The binder covers a surface of Rickettsia bellii 3-hydroxyacyl-[acyl-carrier-protein] dehydratase FabZ made mostly of strands, together with nearby loops, the N-terminus and a short stretch of helix. The binder is an antibody Fv. All structures and binding effects here are computed predictions, and none is measured.

Target sequence: MTIDITEIMDLIPHRYPFLLVDKVVEIDPNKSITGIKNVTVNEPQFTGHFPARPVMPGVLMVEAMTQLAAILVAKSLGSTKNKEVFLMAIENSKFRKVVQPGDTMHIHATIDQQRANVWKFSSTVKVDGEMAAESKFTAMIKDKS

Starting design: VH: QVQLQQSDAELVKPGASVKISCKASGYALNIYLVHWVKQKPEQGLEWIGYILQLFDIIKYNEKFKGKATLTADKSSSTAYMQLNSLTSEDSAVYFCKMKSFHYWGQGTTLTVSS VL: DIVMTQSQKFMSTSLGNRVSVTCKASQNINNYVAWFQQKPGQSPKTLIYSANTRFSGVPDRFTGSGSGTDFTLTINNVQSEDLAEYFCQQSSSYPDTFGGGTKLEIK

A model of the two together, with the target as the first chain:
């Protein structure tokens, strides 16, 4: 149940330069998802973060987590065309390892709770088998008009 | 083609422990959920739990907490399930499976007999 | 826990016939159902996932249908190699649970 970039682009609206998730490795609908973000030197954030030393911004690691969770929501609902996902809260974020060009972020997200249109998640990022980031966040799912 | 190769059948005495292995060919196990399932002829199939080694996540069916311990080898494509304090109720065929690829191991028969 | 009920434990049919194996969930599970075939002495094999998606290499004569609580595996043009037990499984919520199985006999 691998999901490639072309299907990811069908599932979520994000595009270059803000689309971060490269691939879904495994998805268990209504439960969990694992994905990959390859960090490369030609990404636009590295022109400013930082010019002398490229470092993946922690907030963009959280953004990658939330994009992966949005893919999980889309597949869990069975139909993606009439839904939007809005991020409502980010909680308990921790950044434990510097991530830089050449690293692969392995991202896992789980649904902690779902109640009506509000979904709560836990997510972690691993690089070279080590914890790089973790966060919890809440999303609200709305119908498109 | 992925194959999940499980360890050989076991005949053990009550009260003992056993460790069943599940090895993948062609894939690293550590980034995928490795599920374990128990099958008895009269009780059917029961989900035991899964391990996701890379993220240090282990999920158990409540019925098997304390009975089963799931681990994996960081340096190999091998997952393990240890069953403790064995009784005749633990006699069954045990499978590992990878849901992502819809593959099941060949099964490991455990017979607990005095 | 979500109970998956396969009301028919045994079914008998003839070559070329059409059979339907049913599975009922104790609550709404959307389409989070898989179907497995298990021949004697073998491990289960996945036939259908997500209620109606055939796994790679599964013959077209196997089809899955249903959503919510009622699910059906249909075998068209039954062949001799279809002699097996068939199980449904839900994966909507933990713990994952299985139906009791339906044994298909071919006269």
């Amino acid at each position: 149940m691998t999901i490639d970039i072309t299907e990811i682009m069908d599932l979520i609206p994000h595009r270059y330069p803000f689309l971060l998730v490269d691939k879904v490795v495994e998805i268990d609908p209504n439960k969990s998802i694992t994905g990959i973000k390859n960090v490369t030197v030609n990404e636009p954030q590295f022109t400013g973060h930082f010019p002398a030393r490229p470092v993946m911004p922690g907030v963009l690691m959280v953004e990658a987590m939330t994009q992966l969770a949005a893919i999980l929501v889309a597949k869990s609902l069975g139909s993606t065309k009439n839904k939007e996902v809005f991020l409502m809260a980010i909680e308990n974020s921790k950044f434990r390892k510097v991530v830089q060009p050449g690293d692969t972020m392995h991202i896992h997200a789980t649904i902690d709770q779902q109640r009506a249109n509000v979904w709560k998640f836990s997510s972690t990022v691993k690089v070279d088998g080590e914890m790089a980031a973790e966060s919890k966040f809440t999303a609200m799912i709305k119908d498109k008009s | 083609q992925v194959q999940l190769q499980q360890s050989d059948a076991e005949l053990v005495k009550p009260g003992a422990s056993v460790k069943i292995s599940c090895k993948a060919s062609g894939y690293a196990l550590n980034i995928y959920l490795v599920h374990w399932v128990k099958q008895k002829p009269e009780q059917g199939l029961e989900w035991i739990g899964y391990i996701l080694q890379l993220f240090d996540i282990i999920k158990y069916n409540e019925k098997f907490k304390g009975k089963a311990t799931l681990t994996a080898d960081k340096s190999s494509s091998t997952a393990y399930m240890q069953l403790n304090s064995l009784t005749s109720e633990d006699s069954a065929v045990y499978f590992c499976k990878m849901k992502s690829f819809h593959y099941w191991g060949q099964g490991t028969t455990l017979t607990v007999s005095s | 826990d979500i109970v998956m009920t396969q009301s028919q434990k045994f079914m008998s049919t003839s070559l070329g016939n059409r059979v339907s194996v049913t599975c009922k969930a104790s609550q709404n599970i959307n389409n989070y159902v898989a179907w497995f075939q298990q021949k004697p002495g073998q491990s289960p094999k996945t036939l259908i996932y997500s209620a109606n998606t055939r796994f790679s290499g599964v013959p077209d004569r196997f089809t899955g249908s249903g959503s919510g609580t009622d699910f059906t595996l249909t075998i068209n043009n039954v062949q001799s190699e279809d002699l097996a037990e068939y199980f449904c499984q839900q994966s909507s919520s933990y713990p994952d649970t299985f139906g009791g199985g339906t044994k298909l006999e071919i006269k």

Numbering is sequential along each chain and follows no antibody scheme. Binder residues carry VH or VL; all others belong to the target.

At the start, VH CDR-H1 lies against V25 and E26, while CDR-H2 covers the strand residues H106, I107, H108, T124 and K126. CDR-H3 reaches M1, E26 and D28, and VL meets M1, P29, N30, K31 and helical S76.

Trial 1. Predicted affinity following VH Y32M + VH I57S, with the starting design as reference, decreases sharply. In CDR-H1, methionine still lies against V25 and E26 as tyrosine does. In CDR-H2, serine gives up the isoleucine's packing on H108. Less nonpolar cover over the strands may be the cost, though the two mutations cannot be separated.

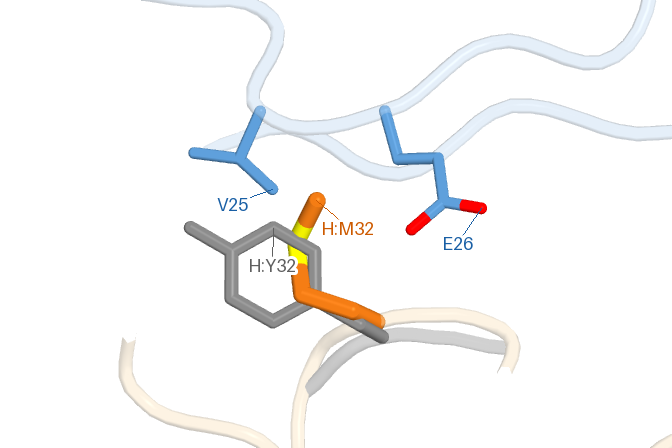
VH Y32M beside target V25 and E26, with the old side chain gray, the new one orange and target residues blue. These views use one predicted model apiece and draw its polar contacts as dashes; a bond that most other predictions lack is treated as absent in the text.

Trial 2. Bottom line on VH I31G + VL Y94V: much poorer predicted binding. In the running best, VH I31 of CDR-H1 rests on V25 and VL Y94 of CDR-L3 on K31. The variant cannot be placed reliably on the target, so its contacts are unknown. Both mutations remove packing surface, and glycine may also loosen its loop.

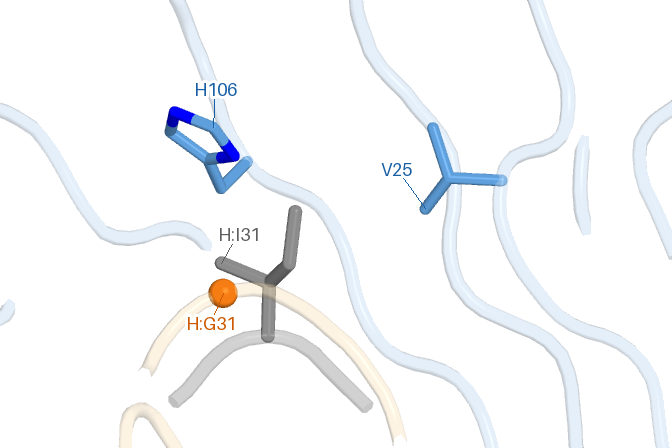
VH I31G with target V25 and H106.

Trial 3. The computed binding call for VH D56R + VL S93K is a loss. VH D56 in CDR-H2 forms a salt bridge with K126, whereas arginine puts a positive charge beside that lysine. VL position 93 only grazes K31 with either side chain. Repulsion is the likelier explanation, although neither mutation is tested alone.

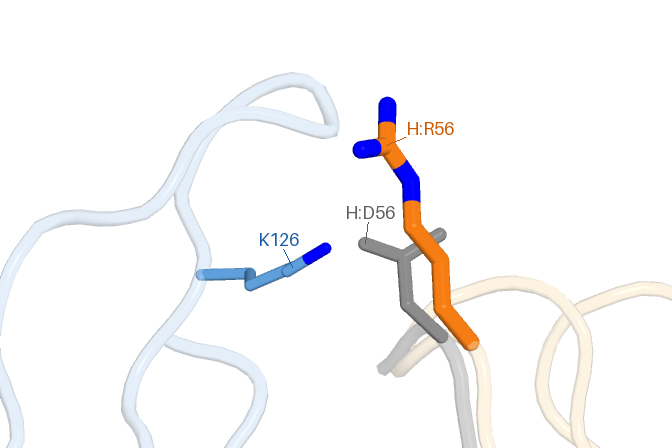
VH D56R next to target K126.

Trial 4. In this binder, VH L54I + VL S92G is predicted to reduce binding greatly. Isoleucine keeps the leucine's packing on H106 and its backbone hydrogen bond to K126. Glycine in CDR-L3 loses the backbone hydrogen bond to N30, while VH S100 gains a bond to the V25 backbone. A more flexible CDR-L3 or an awkward beta-branch in CDR-H2 could outweigh that addition.

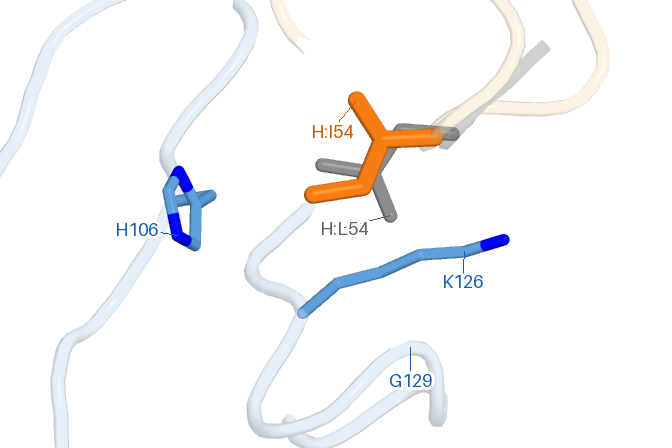
VH L54I among target H106, K126 and G129.

Trial 5. Modelled affinity following VH L54F, relative to the running best, decreases. The ring keeps the H106 contact and adds packing on K126, and the backbone hydrogen bond survives. These contacts do not explain the loss, but they show that touching more of the target need not help.

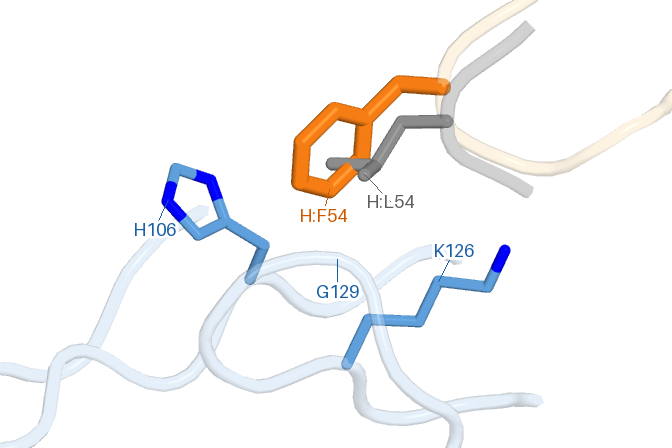
VH L54F with target H106, K126 and G129.

Trial 6. Bottom line on VH L52F + VL S91V: far weaker binding is expected. Beforehand, VH L52 in CDR-H2 leans on H108, and the VL S91 backbone in CDR-L3 bonds to K31. No dependable arrangement emerges for the variant. Both replacements are bulkier, so crowding is possible but unconfirmed.

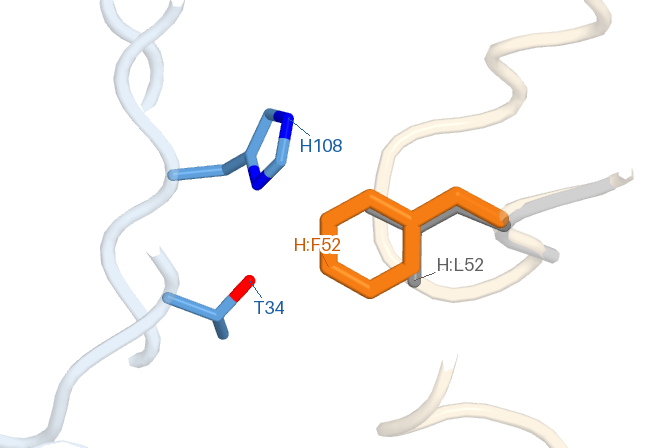
VH L52F, overlaid on the earlier design's pose, near target T34 and H108.

Trial 7. The predicted binding call for VL Y32H is a gain. The CDR-L1 tyrosine lies against P29, N30 and S76 and hydrogen-bonds to the S76 backbone. Histidine keeps all of this except the N30 packing, and VL S92 gains a hydrogen bond to N30. The smaller polar ring may leave room for that bond. This variant becomes the running best.

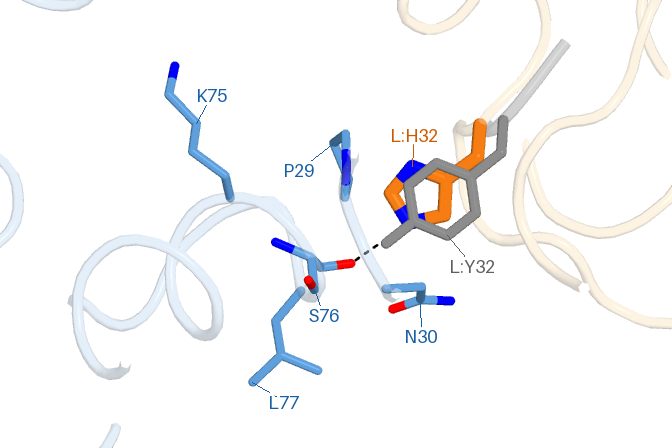
VL Y32H with target P29, N30, K75, S76 and L77.

Trial 8. In this binder, VH L54D + VH K99Y strongly reduces computed binding. Aspartate keeps the backbone bond to K126 but loses the leucine's packing on H106 and K126, and VH F55 loses touch with T124. In CDR-H3, tyrosine replaces the D28 salt bridge with a hydrogen bond and packing. Thinning the nonpolar CDR-H2 patch plausibly hurts, though the bulky tyrosine may contribute.

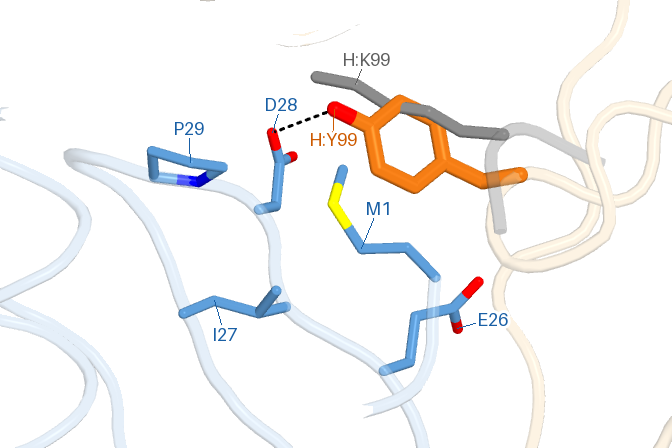
VH K99Y with target M1, E26, I27, D28 and P29.

Trial 9. Against the running best, predicted affinity following VH F55W falls steeply. Tryptophan touches everything phenylalanine does (H106, I107, H108, T124 and K126) and also reaches T34. However, VH I31 comes off V25, VH L52 off H108 and VH L54 off H106. The larger ring seems to fit only by displacing other binder side chains from the strands.

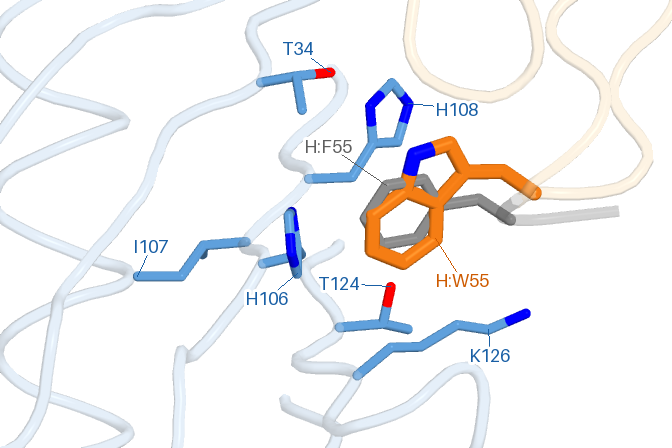
VH F55W over target T34, H106, I107, H108, T124 and K126.

Trial 10. Bottom line on VH K99L + VL N31I: improved predicted binding. Leucine gives up the lysine's salt bridge to D28 and packs against E26 and D28 instead. VL position 31, in CDR-L1, has no persistent target contact either way. A salt bridge can yield little once desolvation is paid for, so packing may serve better here, but an indirect VL effect remains possible. Both mutations enter the running best.

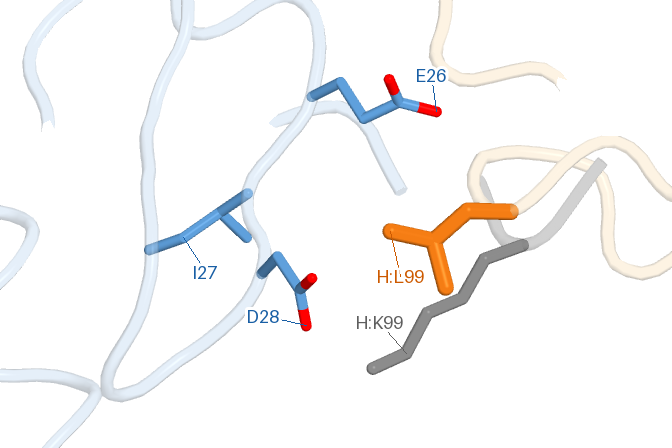
VH K99L beside target E26, I27 and D28.

Trial 11. The modelled binding call for VH S100A is essentially no change. This CDR-H3 position keeps its packing and backbone hydrogen bond with E26, and with alanine its backbone also bonds to that of M1. Elsewhere, VH I57 loses contact with H108. The serine hydroxyl appears dispensable, and the running best stays as it is.

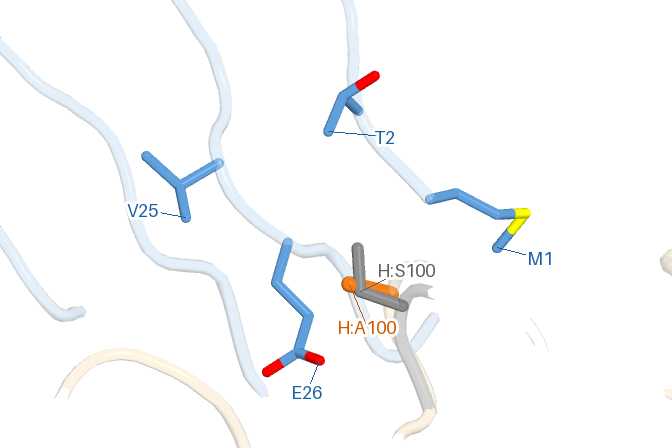
VH S100A with target M1, T2, V25 and E26.

Trial 12. In this binder, VH Y32H + VH L33Y is expected to reduce binding. Histidine stays against E26 and hydrogen-bonds to it, but leaves V25. The new tyrosine retains the leucine's packing and backbone bond with E26 and adds hydrogen bonds to target S32 and H108. These polar contacts may not repay the lost V25 packing or the added bulk at VH position 33.

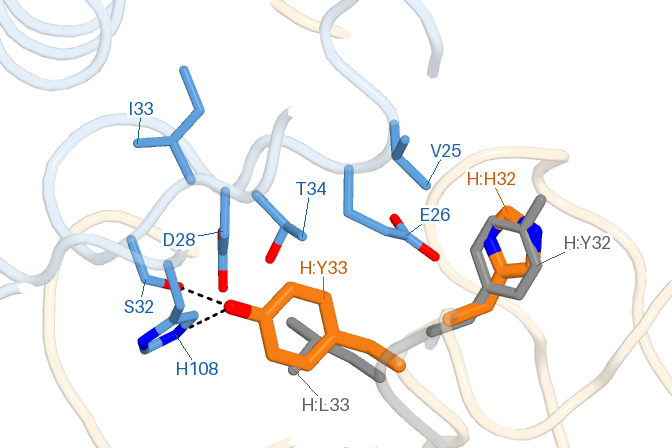
VH Y32H + VH L33Y with target V25, E26, S32 and H108.

Trial 13. Computed affinity following VH L99T + VL Y94S, with the running best as reference, decreases. Threonine trades packing on E26 and D28 for a hydrogen bond to E26, and VH Y32 also loses its E26 contact. Serine only brushes K31, where the VL tyrosine packs. Both mutations shrink a packing side chain to a small polar one, and either could be responsible.

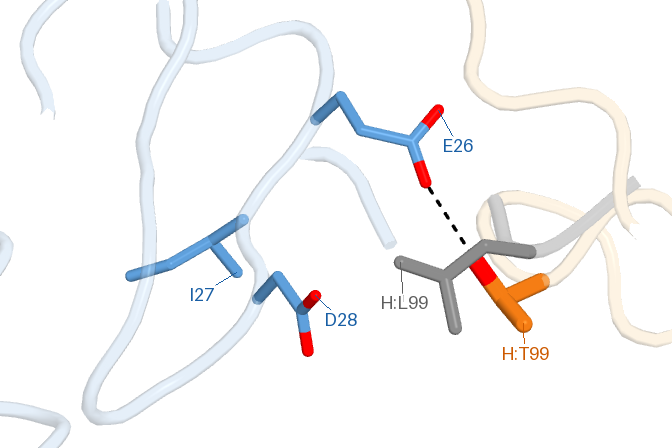
VH L99T near target E26, I27 and D28.

Trial 14. Bottom line on VH L33S + VH S100A: stronger predicted binding. Serine keeps the backbone bond to E26 and replaces the leucine's packing with a side-chain hydrogen bond. Alanine again adds the M1 backbone bond, while VH Y32 stops packing on E26. Since VH S100A alone is about neutral, the serine probably drives the gain, its small hydroxyl suiting the glutamate. Both mutations are carried forward.

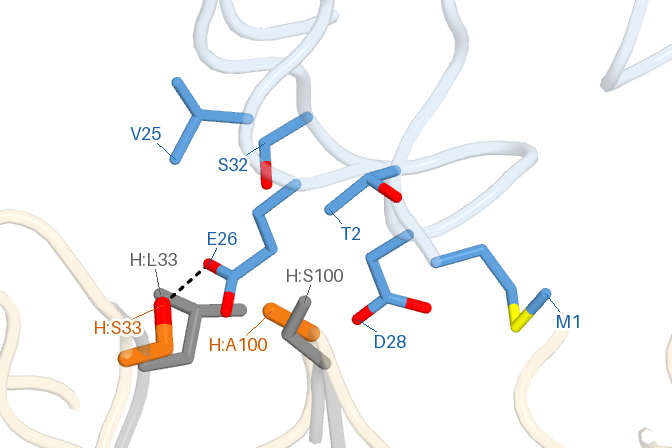
VH L33S + VH S100A with target M1, V25, E26, D28 and S32.

Trial 15. The predicted binding call for VH L54F + VH F55D is a loss. Phenylalanine at VH 54 keeps the leucine's contacts and reaches G129. Aspartate at VH 55 reduces a broad aromatic footprint to a hydrogen bond with H106 and packing on H108, and VH L52 leaves H108. Lost cover over the strands likely matters, although VH L54F is also unfavorable alone in trial 5.

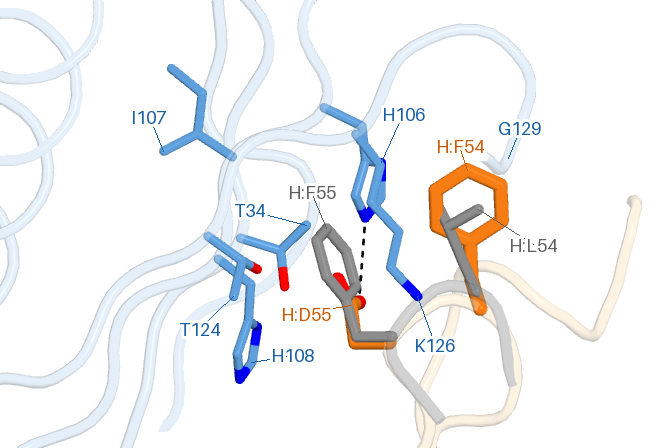
VH L54F + VH F55D with target H106, H108, T124, K126 and G129.

Trial 16. In this binder, VH S33Q + VH L52N reduces modelled binding. Glutamine keeps the backbone bond to E26, packs against it and bonds to target S32, but loses the serine's side-chain bond to E26. VH Y32 regains E26 packing. Asparagine only skims E26, T34 and H108, whereas leucine rests on H108. Either lost interaction could account for the drop.

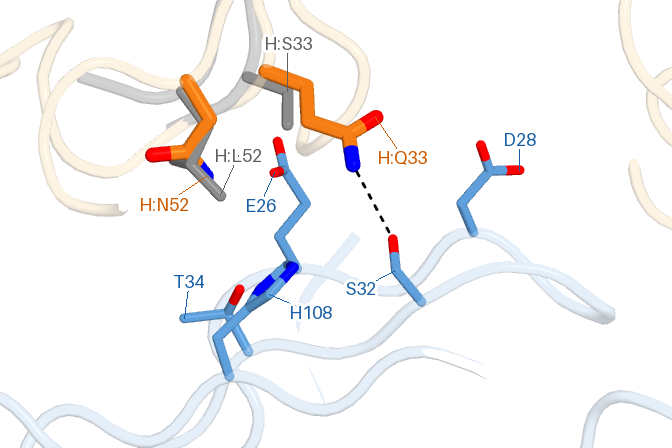
VH S33Q + VH L52N with target E26, D28, S32, T34 and H108.

The overall best is the trial 14 design, carrying VH L33S + VH K99L + VH S100A + VL N31I + VL Y32H. It is predicted to bind far better than the start, and its interface is modelled with confidence.

Final design: VH: QVQLQQSDAELVKPGASVKISCKASGYALNIYSVHWVKQKPEQGLEWIGYILQLFDIIKYNEKFKGKATLTADKSSSTAYMQLNSLTSEDSAVYFCKMLAFHYWGQGTTLTVSS VL: DIVMTQSQKFMSTSLGNRVSVTCKASQNINIHVAWFQQKPGQSPKTLIYSANTRFSGVPDRFTGSGSGTDFTLTINNVQSEDLAEYFCQQSSSYPDTFGGGTKLEIK

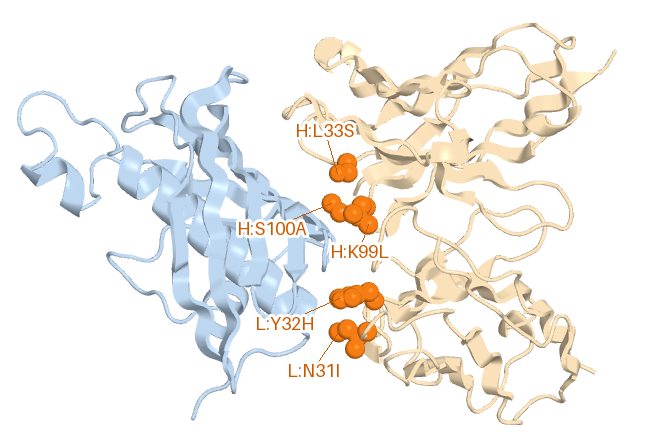
The whole final complex, with the target pale blue, the binder pale orange and side chains that differ from the start as orange spheres.

For this target, the predictions favor a nonpolar CDR-H2 over the H106, H108 and K126 strands, with VH F55 at its center, VH L52, VH L54 and VH I57 around it, and acidic VH D56 paired with K126. Near E26 and D28 they favor a small hydrogen-bond donor at VH 33 and, on the evidence of paired mutations, leucine at VH 99. A small residue at VH 100 supplies backbone bonds, and VH Y32 covers V25. On the VL side, histidine at VL 32 suits P29 and S76, VL S91 and VL S92 bond to K31 and N30, and VL Y94 and VL D96 give K31 an aromatic face and a countercharge.

The predictions disfavor larger rings at VH 54 and VH 55, even when these touch more target residues. Less certainly, because the mutations come in pairs, they argue against a positive charge beside K126, glycine at contact positions, and small or polar replacements in the CDR-H2 patch or at VL Y94.